Reshaping an antibody interface against a DtxR family regulator

The antibody Fv followed here covers a mostly helical surface of a Mn-dependent DtxR family transcriptional regulator from Micrococcales. The site combines acidic and basic side chains, leucines and a short loop. Structures and binding outcomes alike are computed predictions, not measurements.

Target sequence, possibly a single domain: MIEAALSTASPEDMDFFQAMATDDGPSATGDIGRRLGAKTNLVANYRARLLAAGLMETAGYGIVDFAMPGPRRYLRSKHTA

Starting antibody: VH: QVQLQQPGAELVKPGASVKLSCKASGYTDDINVFHWVKQRPGRGLEWIGRIIEAIGSAKYNEKFKSKATLTVDKPSSTAYMQLSSLTSEDSAVYYCARQIGELDSYLDYWGQGTTLTVSS VL: QAVVTQESALTTSPGETVTLTCRSSTGAVDDDNDANWVQEKPDHLFTGLIGGTSNRAPGVPARFSGSLIGDKAALTITGAQTEDEAIYFCALISYTPSVFGGGTKLTVL

Numbering runs sequentially along each chain and follows no antibody scheme. Antibody residues are labelled heavy-chain or light-chain; numbered residues without a label belong to the target. Each candidate is built from and compared with the best design so far, called the reference.

The first candidate combines heavy-chain S105A with light-chain Y95F+S98A. Neither serine has a steady contact, while light-chain Tyr95 rests against Glu12, Asp15, Leu36, Ala38 and Leu42 and hydrogen-bonds to Asp15. Probably, these replacements leave the modelled antibody binding less tightly, and they are dropped. No reliable bound structure emerges. Losing the tyrosine hydroxyl may matter, although its effect is not isolated.

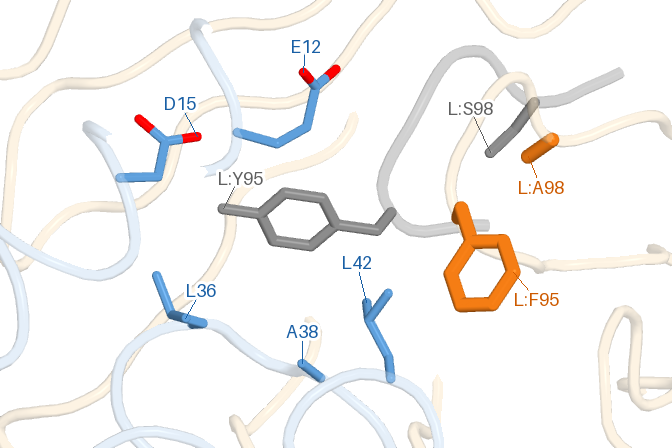
Light-chain Y95F+S98A with target Glu12, Asp15, Leu36, Ala38 and Leu42, showing old side chains in gray, new ones in orange and target residues in blue. In every panel, a dashed line is a polar contact in that particular model; a bond that most other predictions lack is treated as absent in the text.

Heavy-chain N32D+A54P replaces an asparagine without steady contacts and an alanine that grazes Arg35. Predicted affinity decreases sharply, so the reference stays. The complex cannot be placed confidently; proline might distort CDR-H2, or the added charge might be unfavorable.

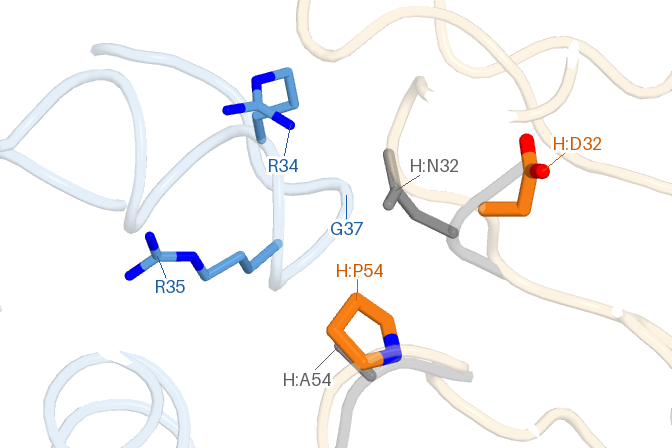
Heavy-chain N32D+A54P with target Arg34, Arg35 and Gly37.

Heavy-chain D29E+N32S changes two CDR-H1 residues with no lasting target contact. This is expected to make binding neither tighter nor looser, and it is not kept. The glutamate only brushes Arg34 and the serine finds no partner, suggesting that both are peripheral.

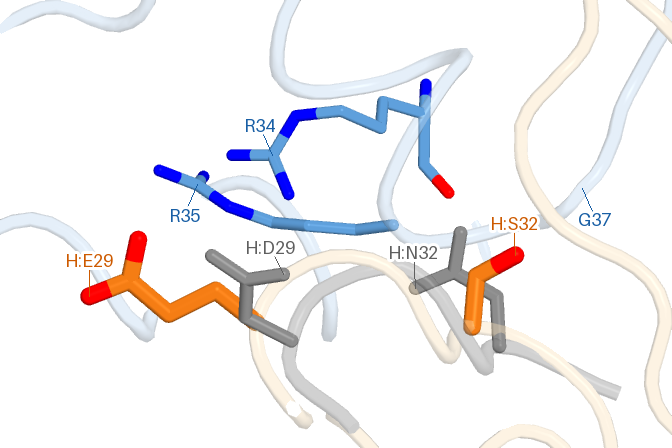
Heavy-chain D29E+N32S with target Arg34, Arg35 and Gly37.

Next come heavy-chain G101T+S105T and light-chain P97G. The glycine lightly touches Gly33, Arg34 and Gly37; the serine and proline have no steady contacts. This candidate is predicted to outperform the reference and takes its place. Heavy-chain Thr105 grazes Lys39, the other two new residues hold no contact, and light-chain Thr96 now leans on Glu12. A change in loop shape is plausible, since direct contacts explain little.

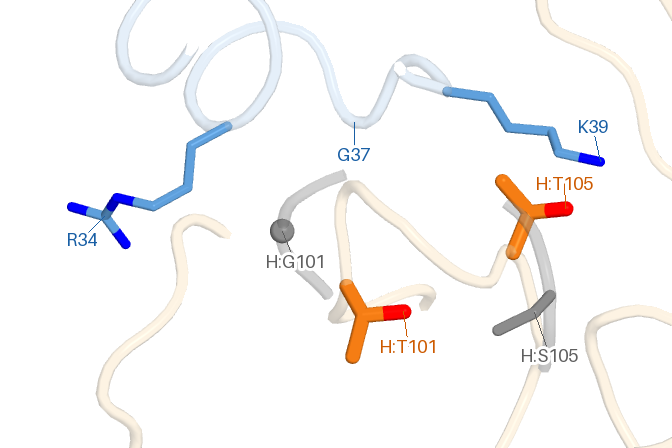
Heavy-chain G101T+S105T with target Arg34, Gly37 and Lys39.

Heavy-chain E102Y with light-chain Y95D replaces a glutamate skimming Arg34 and the tyrosine that bonds to Asp15 amid several other contacts. The modelled antibody now binds less readily, and the pair is dropped. Heavy-chain Tyr102 finds no partner, light-chain Asp95 retains only Leu42, and light-chain Thr96 loses Glu12. A short, acidic side chain probably suits neither the space nor its acidic neighbors.

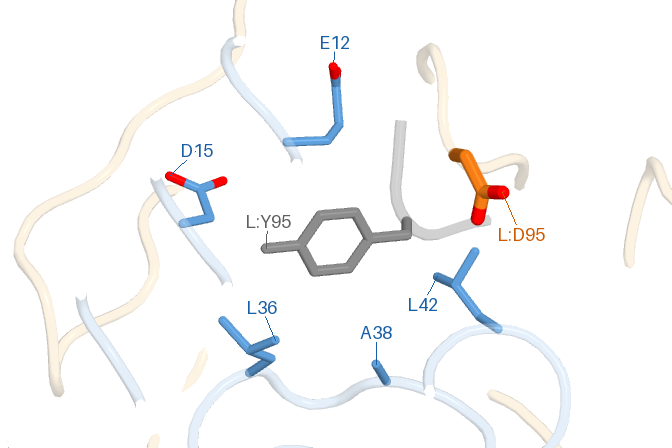
Light-chain Y95D with target Glu12, Asp15, Leu36, Ala38 and Leu42.

Heavy-chain I55S+E102Q comes with light-chain N33K. The isoleucine lies against Asp15, Gln18 and Ala19, the glutamate grazes Arg34, and the asparagine has no steady contact. In this variant, computed binding is much weaker than in the reference, which stands. Without a dependable structure, the loss of isoleucine's nonpolar bulk is only a possible cause.

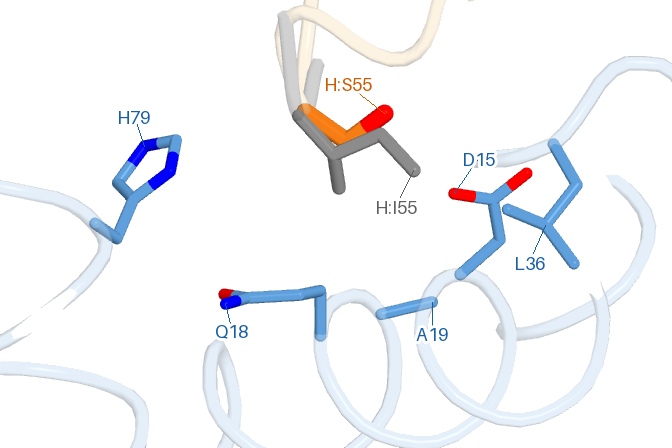
Heavy-chain I55S laid onto the earlier design's pose, with target Asp15, Gln18, Ala19, Leu36 and His79.

Heavy-chain I31Y and light-chain D34K+T96E change residues resting on Arg35, Lys39 and Glu12, respectively. The antibody is predicted to hold the target less tightly, so none is retained. The tyrosine makes no steady contact, the new lysine scarcely reaches Lys39, and the new glutamate sits near Glu12. Like-charge repulsion at both light-chain positions is a reasonable inference.

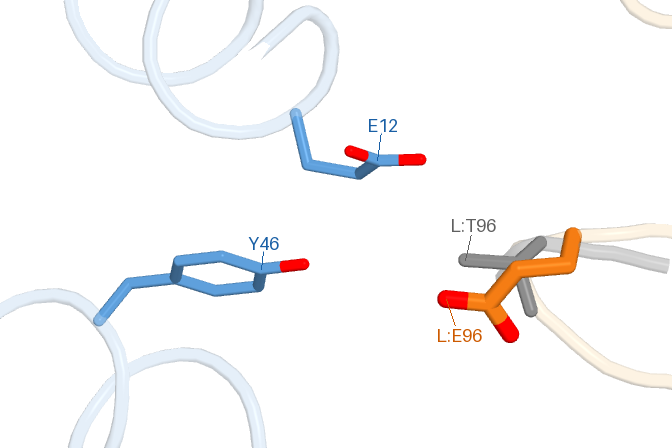
Light-chain T96E with target Glu12 and Tyr46.

Another candidate joins heavy-chain R50L+S57P to light-chain D31S+Y95K. The arginine brushes Asp15 and the aspartate brushes Lys39, while the serine and tyrosine both hydrogen-bond to Asp15. Expected affinity falls steeply, and the candidate is discarded. No trustworthy pose results, but removing two partners of Asp15 together may contribute.

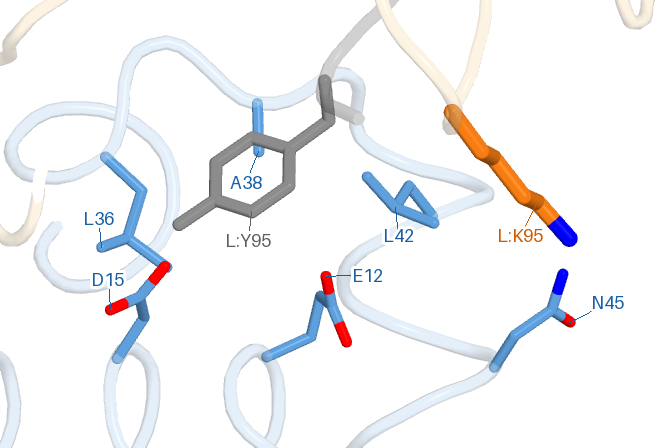
Light-chain Y95K laid onto the earlier design's pose, with target Glu12, Asp15, Leu36, Ala38, Leu42 and Asn45.

Heavy-chain D30T+D104E replaces two aspartates that lack steady contacts. It is predicted to make a tighter binder and becomes the reference. Heavy-chain Thr30 remains unengaged, but heavy-chain Glu104 forms a salt bridge with Lys39. Glutamate's extra methylene may bring the charge within reach, though neither replacement is tested alone.

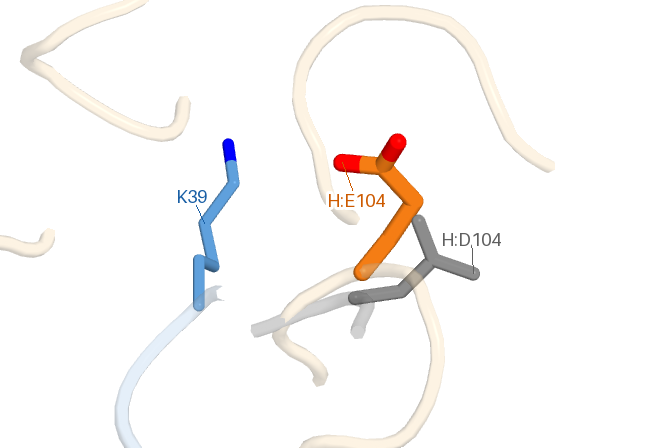
Heavy-chain D104E with target Lys39.

Heavy-chain A54L accompanies light-chain I93V. The alanine contacts Arg35 and makes a backbone hydrogen bond to His79; the isoleucine has no steady partner. The candidate is predicted roughly to match the reference, which stays. Leucine preserves both contacts and adds Thr22, while packing against Glu12 passes from light-chain Thr96 to heavy-chain Lys59. There appears to be room for leucine, without a clear net benefit.

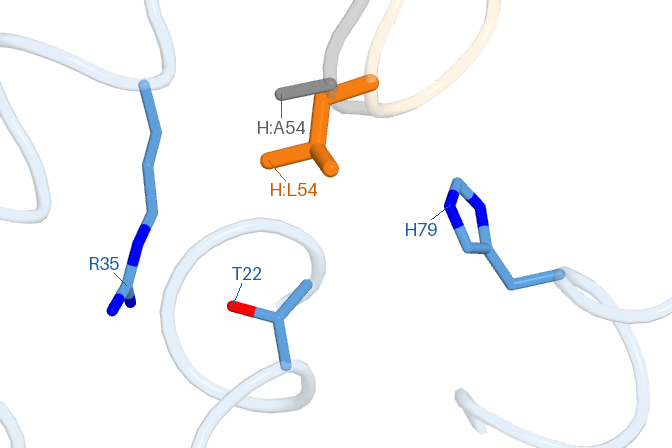
Heavy-chain A54L with target Thr22, Arg35 and His79.

Heavy-chain I55V+Q99M+T101A alters an isoleucine touching Asp15, Gln18 and His79, and two residues that hydrogen-bond to the Gly37 backbone in the current reference. The threonine also lies against Gly37 and Lys39. The antibody is now expected to bind less readily, and the set is dropped. Valine settles on Gln18, Ala19 and Leu36, methionine has no steady contact, and alanine merely skims Arg34 through Gly37. Light-chain Asp34 and light-chain Thr96 also lose packing. Removing both hydrogen bonds to Gly37 is a plausible cause.

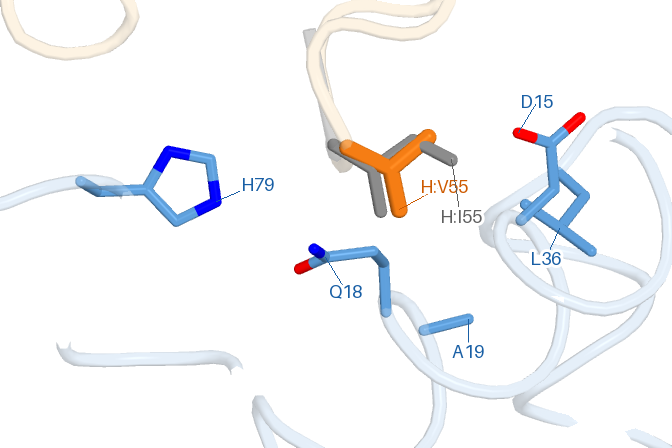
Heavy-chain I55V with target Asp15, Gln18, Ala19, Leu36 and His79.

Heavy-chain I31E+G56L+T101L is paired with light-chain D34W. The old residues, in order, rest on Arg35, graze His79, hydrogen-bond to Gly37 and form a salt bridge with Lys39. Modelled binding is far weaker, leaving the reference unchanged. Glutamate pairs with Arg34, the leucines meet His79, Arg34 and Gly37, and tryptophan lies against Lys39. These contacts apparently cannot make up for the lost hydrogen bond and salt bridge.

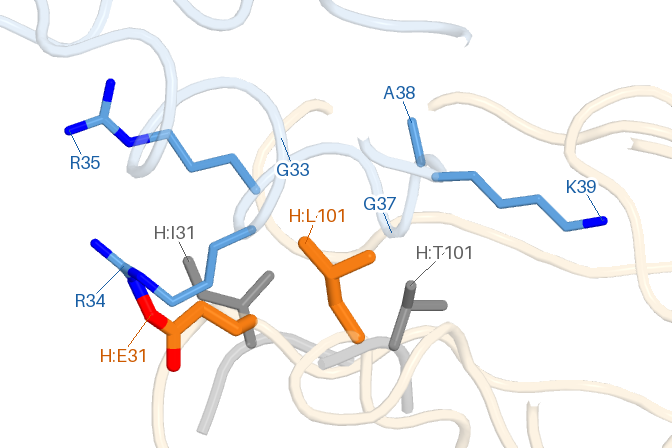
Heavy-chain I31E+T101L with target Gly33, Arg34, Arg35, Gly37, Ala38 and Lys39.

Heavy-chain I31P+T105H replaces the isoleucine on Arg35 and a threonine brushing Lys39. The modelled antibody binds about as tightly, and the pair is not adopted. Proline only grazes Arg34 and Arg35, whereas histidine hydrogen-bonds to the Gly37 backbone and contacts Lys39. The loss and gain may cancel.

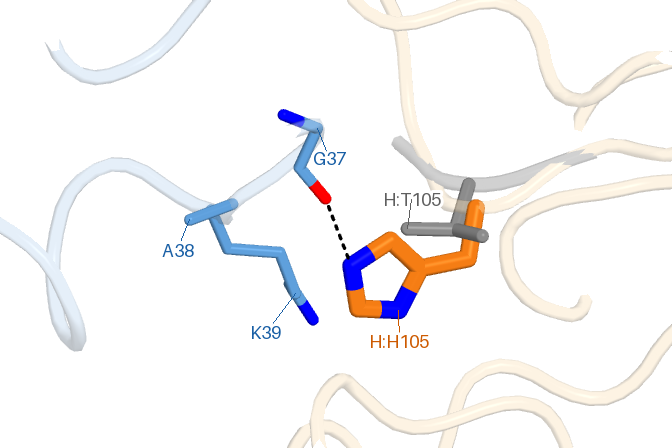
Heavy-chain T105H with target Gly37, Ala38 and Lys39.

Heavy-chain S57G with light-chain Y95W exchanges two residues that hydrogen-bond to Asp15, the tyrosine also nestling among Glu12, Leu36, Ala38 and Leu42. Computed affinity decreases greatly, and the reference is kept. No convincing complex is found. Neither new residue has a hydroxyl to offer Asp15, and tryptophan may be too large for the space.

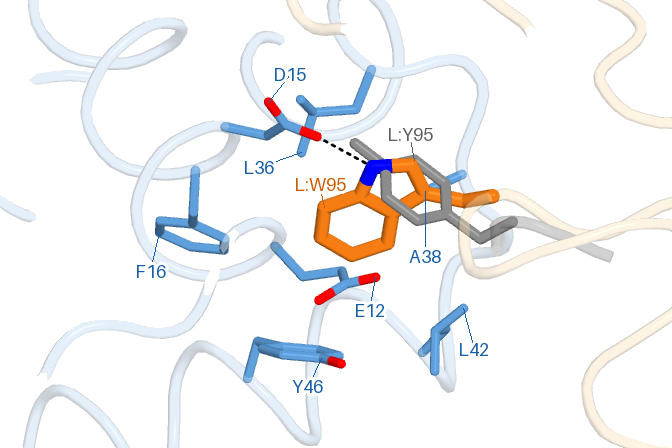
Light-chain Y95W with target Glu12, Asp15, Phe16, Leu36, Ala38, Leu42 and Tyr46.

In heavy-chain V33I+A54L+G56D+T105N, the old alanine contacts Arg35 and His79. The others touch only faintly: valine at Leu36 and Gly37, glycine at His79, and threonine at Lys39. The set is expected to make a tighter binder, and all four replacements enter the reference. Isoleucine and aspartate remain marginal, leucine spans Thr22 and Arg35 without the His79 bond, and asparagine hydrogen-bonds to the Gly37 backbone as heavy-chain Gln99 lets go. Light-chain Asn33 gains a backbone hydrogen bond to Lys39, light-chain Tyr95 reaches Tyr46, and light-chain Thr96 leaves Glu12. Because the same leucine brings no clear gain in an earlier candidate, the benefit may depend on the accompanying replacements.

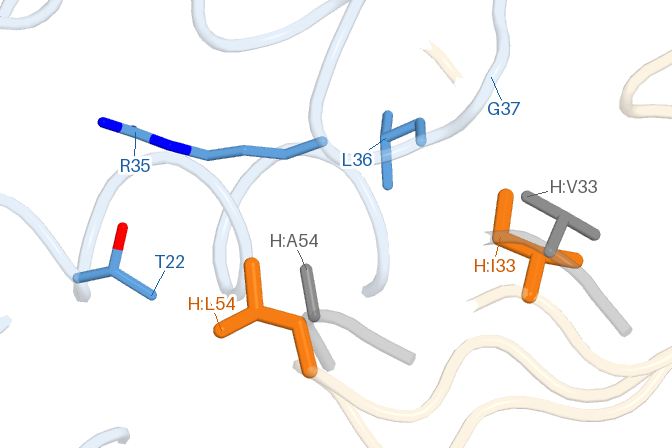
Heavy-chain V33I+A54L with target Thr22, Arg35, Leu36 and Gly37.

Heavy-chain S57E+E102D comes with light-chain D32N. The serine hydrogen-bonds to Asp15, the glutamate skims Arg34, and the aspartate brushes Lys39 and Asn41. The reference is predicted to be much the better binder, and it stays. Heavy-chain Asp102 forms a salt bridge with Arg34 and light-chain Asn32 hydrogen-bonds to Asn41, but heavy-chain Glu57 puts a negative charge beside Asp15. Light-chain Tyr95 loses Ala38 and Tyr46, and the backbone bond to Lys39 shifts from light-chain Asn33 to light-chain Asp31. Repulsion at Asp15 plausibly outweighs the gains.

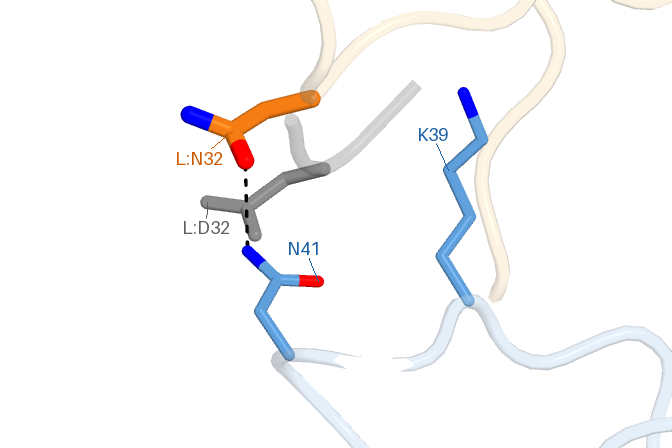
Light-chain D32N with target Lys39 and Asn41.

The best design overall carries heavy-chain D30T+V33I+A54L+G56D+G101T+D104E+S105N and light-chain P97G. It is predicted to bind far better than the starting antibody, with moderate confidence in its modelled interface.

Final antibody: VH: QVQLQQPGAELVKPGASVKLSCKASGYTDTINIFHWVKQRPGRGLEWIGRIIELIDSAKYNEKFKSKATLTVDKPSSTAYMQLSSLTSEDSAVYYCARQITELENYLDYWGQGTTLTVSS VL: QAVVTQESALTTSPGETVTLTCRSSTGAVDDDNDANWVQEKPDHLFTGLIGGTSNRAPGVPARFSGSLIGDKAALTITGAQTEDEAIYFCALISYTGSVFGGGTKLTVL

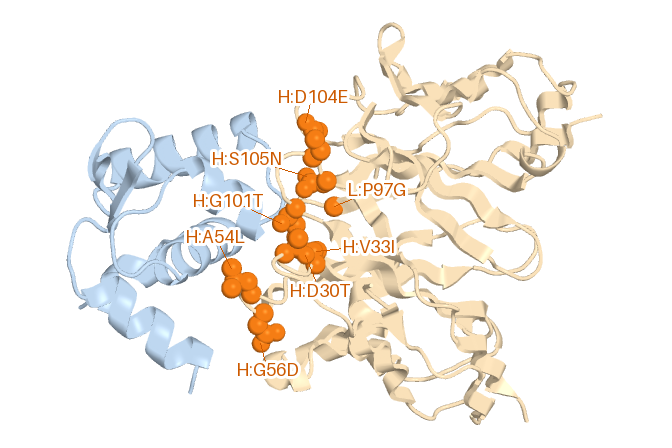
The whole final complex, with the target pale blue, the antibody pale orange and the side chains that differ from the start as orange spheres.

For this target, the predictions favor two hydroxyl partners for Asp15: a small serine at heavy-chain position 57 and a tyrosine at light-chain position 95, which also meets Glu12, Leu36, Ala38, Leu42 and Tyr46. Every candidate altering either fares worse, though always alongside other replacements. Nonpolar side chains suit heavy-chain positions 31, 52, 54 and 55, which together cover Asp15, Gln18, Thr22, Arg35 and Leu36. Compact polar residues, heavy-chain Thr101 and heavy-chain Asn105, hydrogen-bond to the backbone at Arg34 and Gly37. Opposite charges pair heavy-chain Lys59 with Glu12 and light-chain Asp34 with Lys39, which the backbone of light-chain Asn33 also holds. The predictions argue against acids beside Glu12 or Asp15, a positive charge facing Lys39, proline in CDR-H2, and trading hydrogen bonds or salt bridges for nonpolar bulk.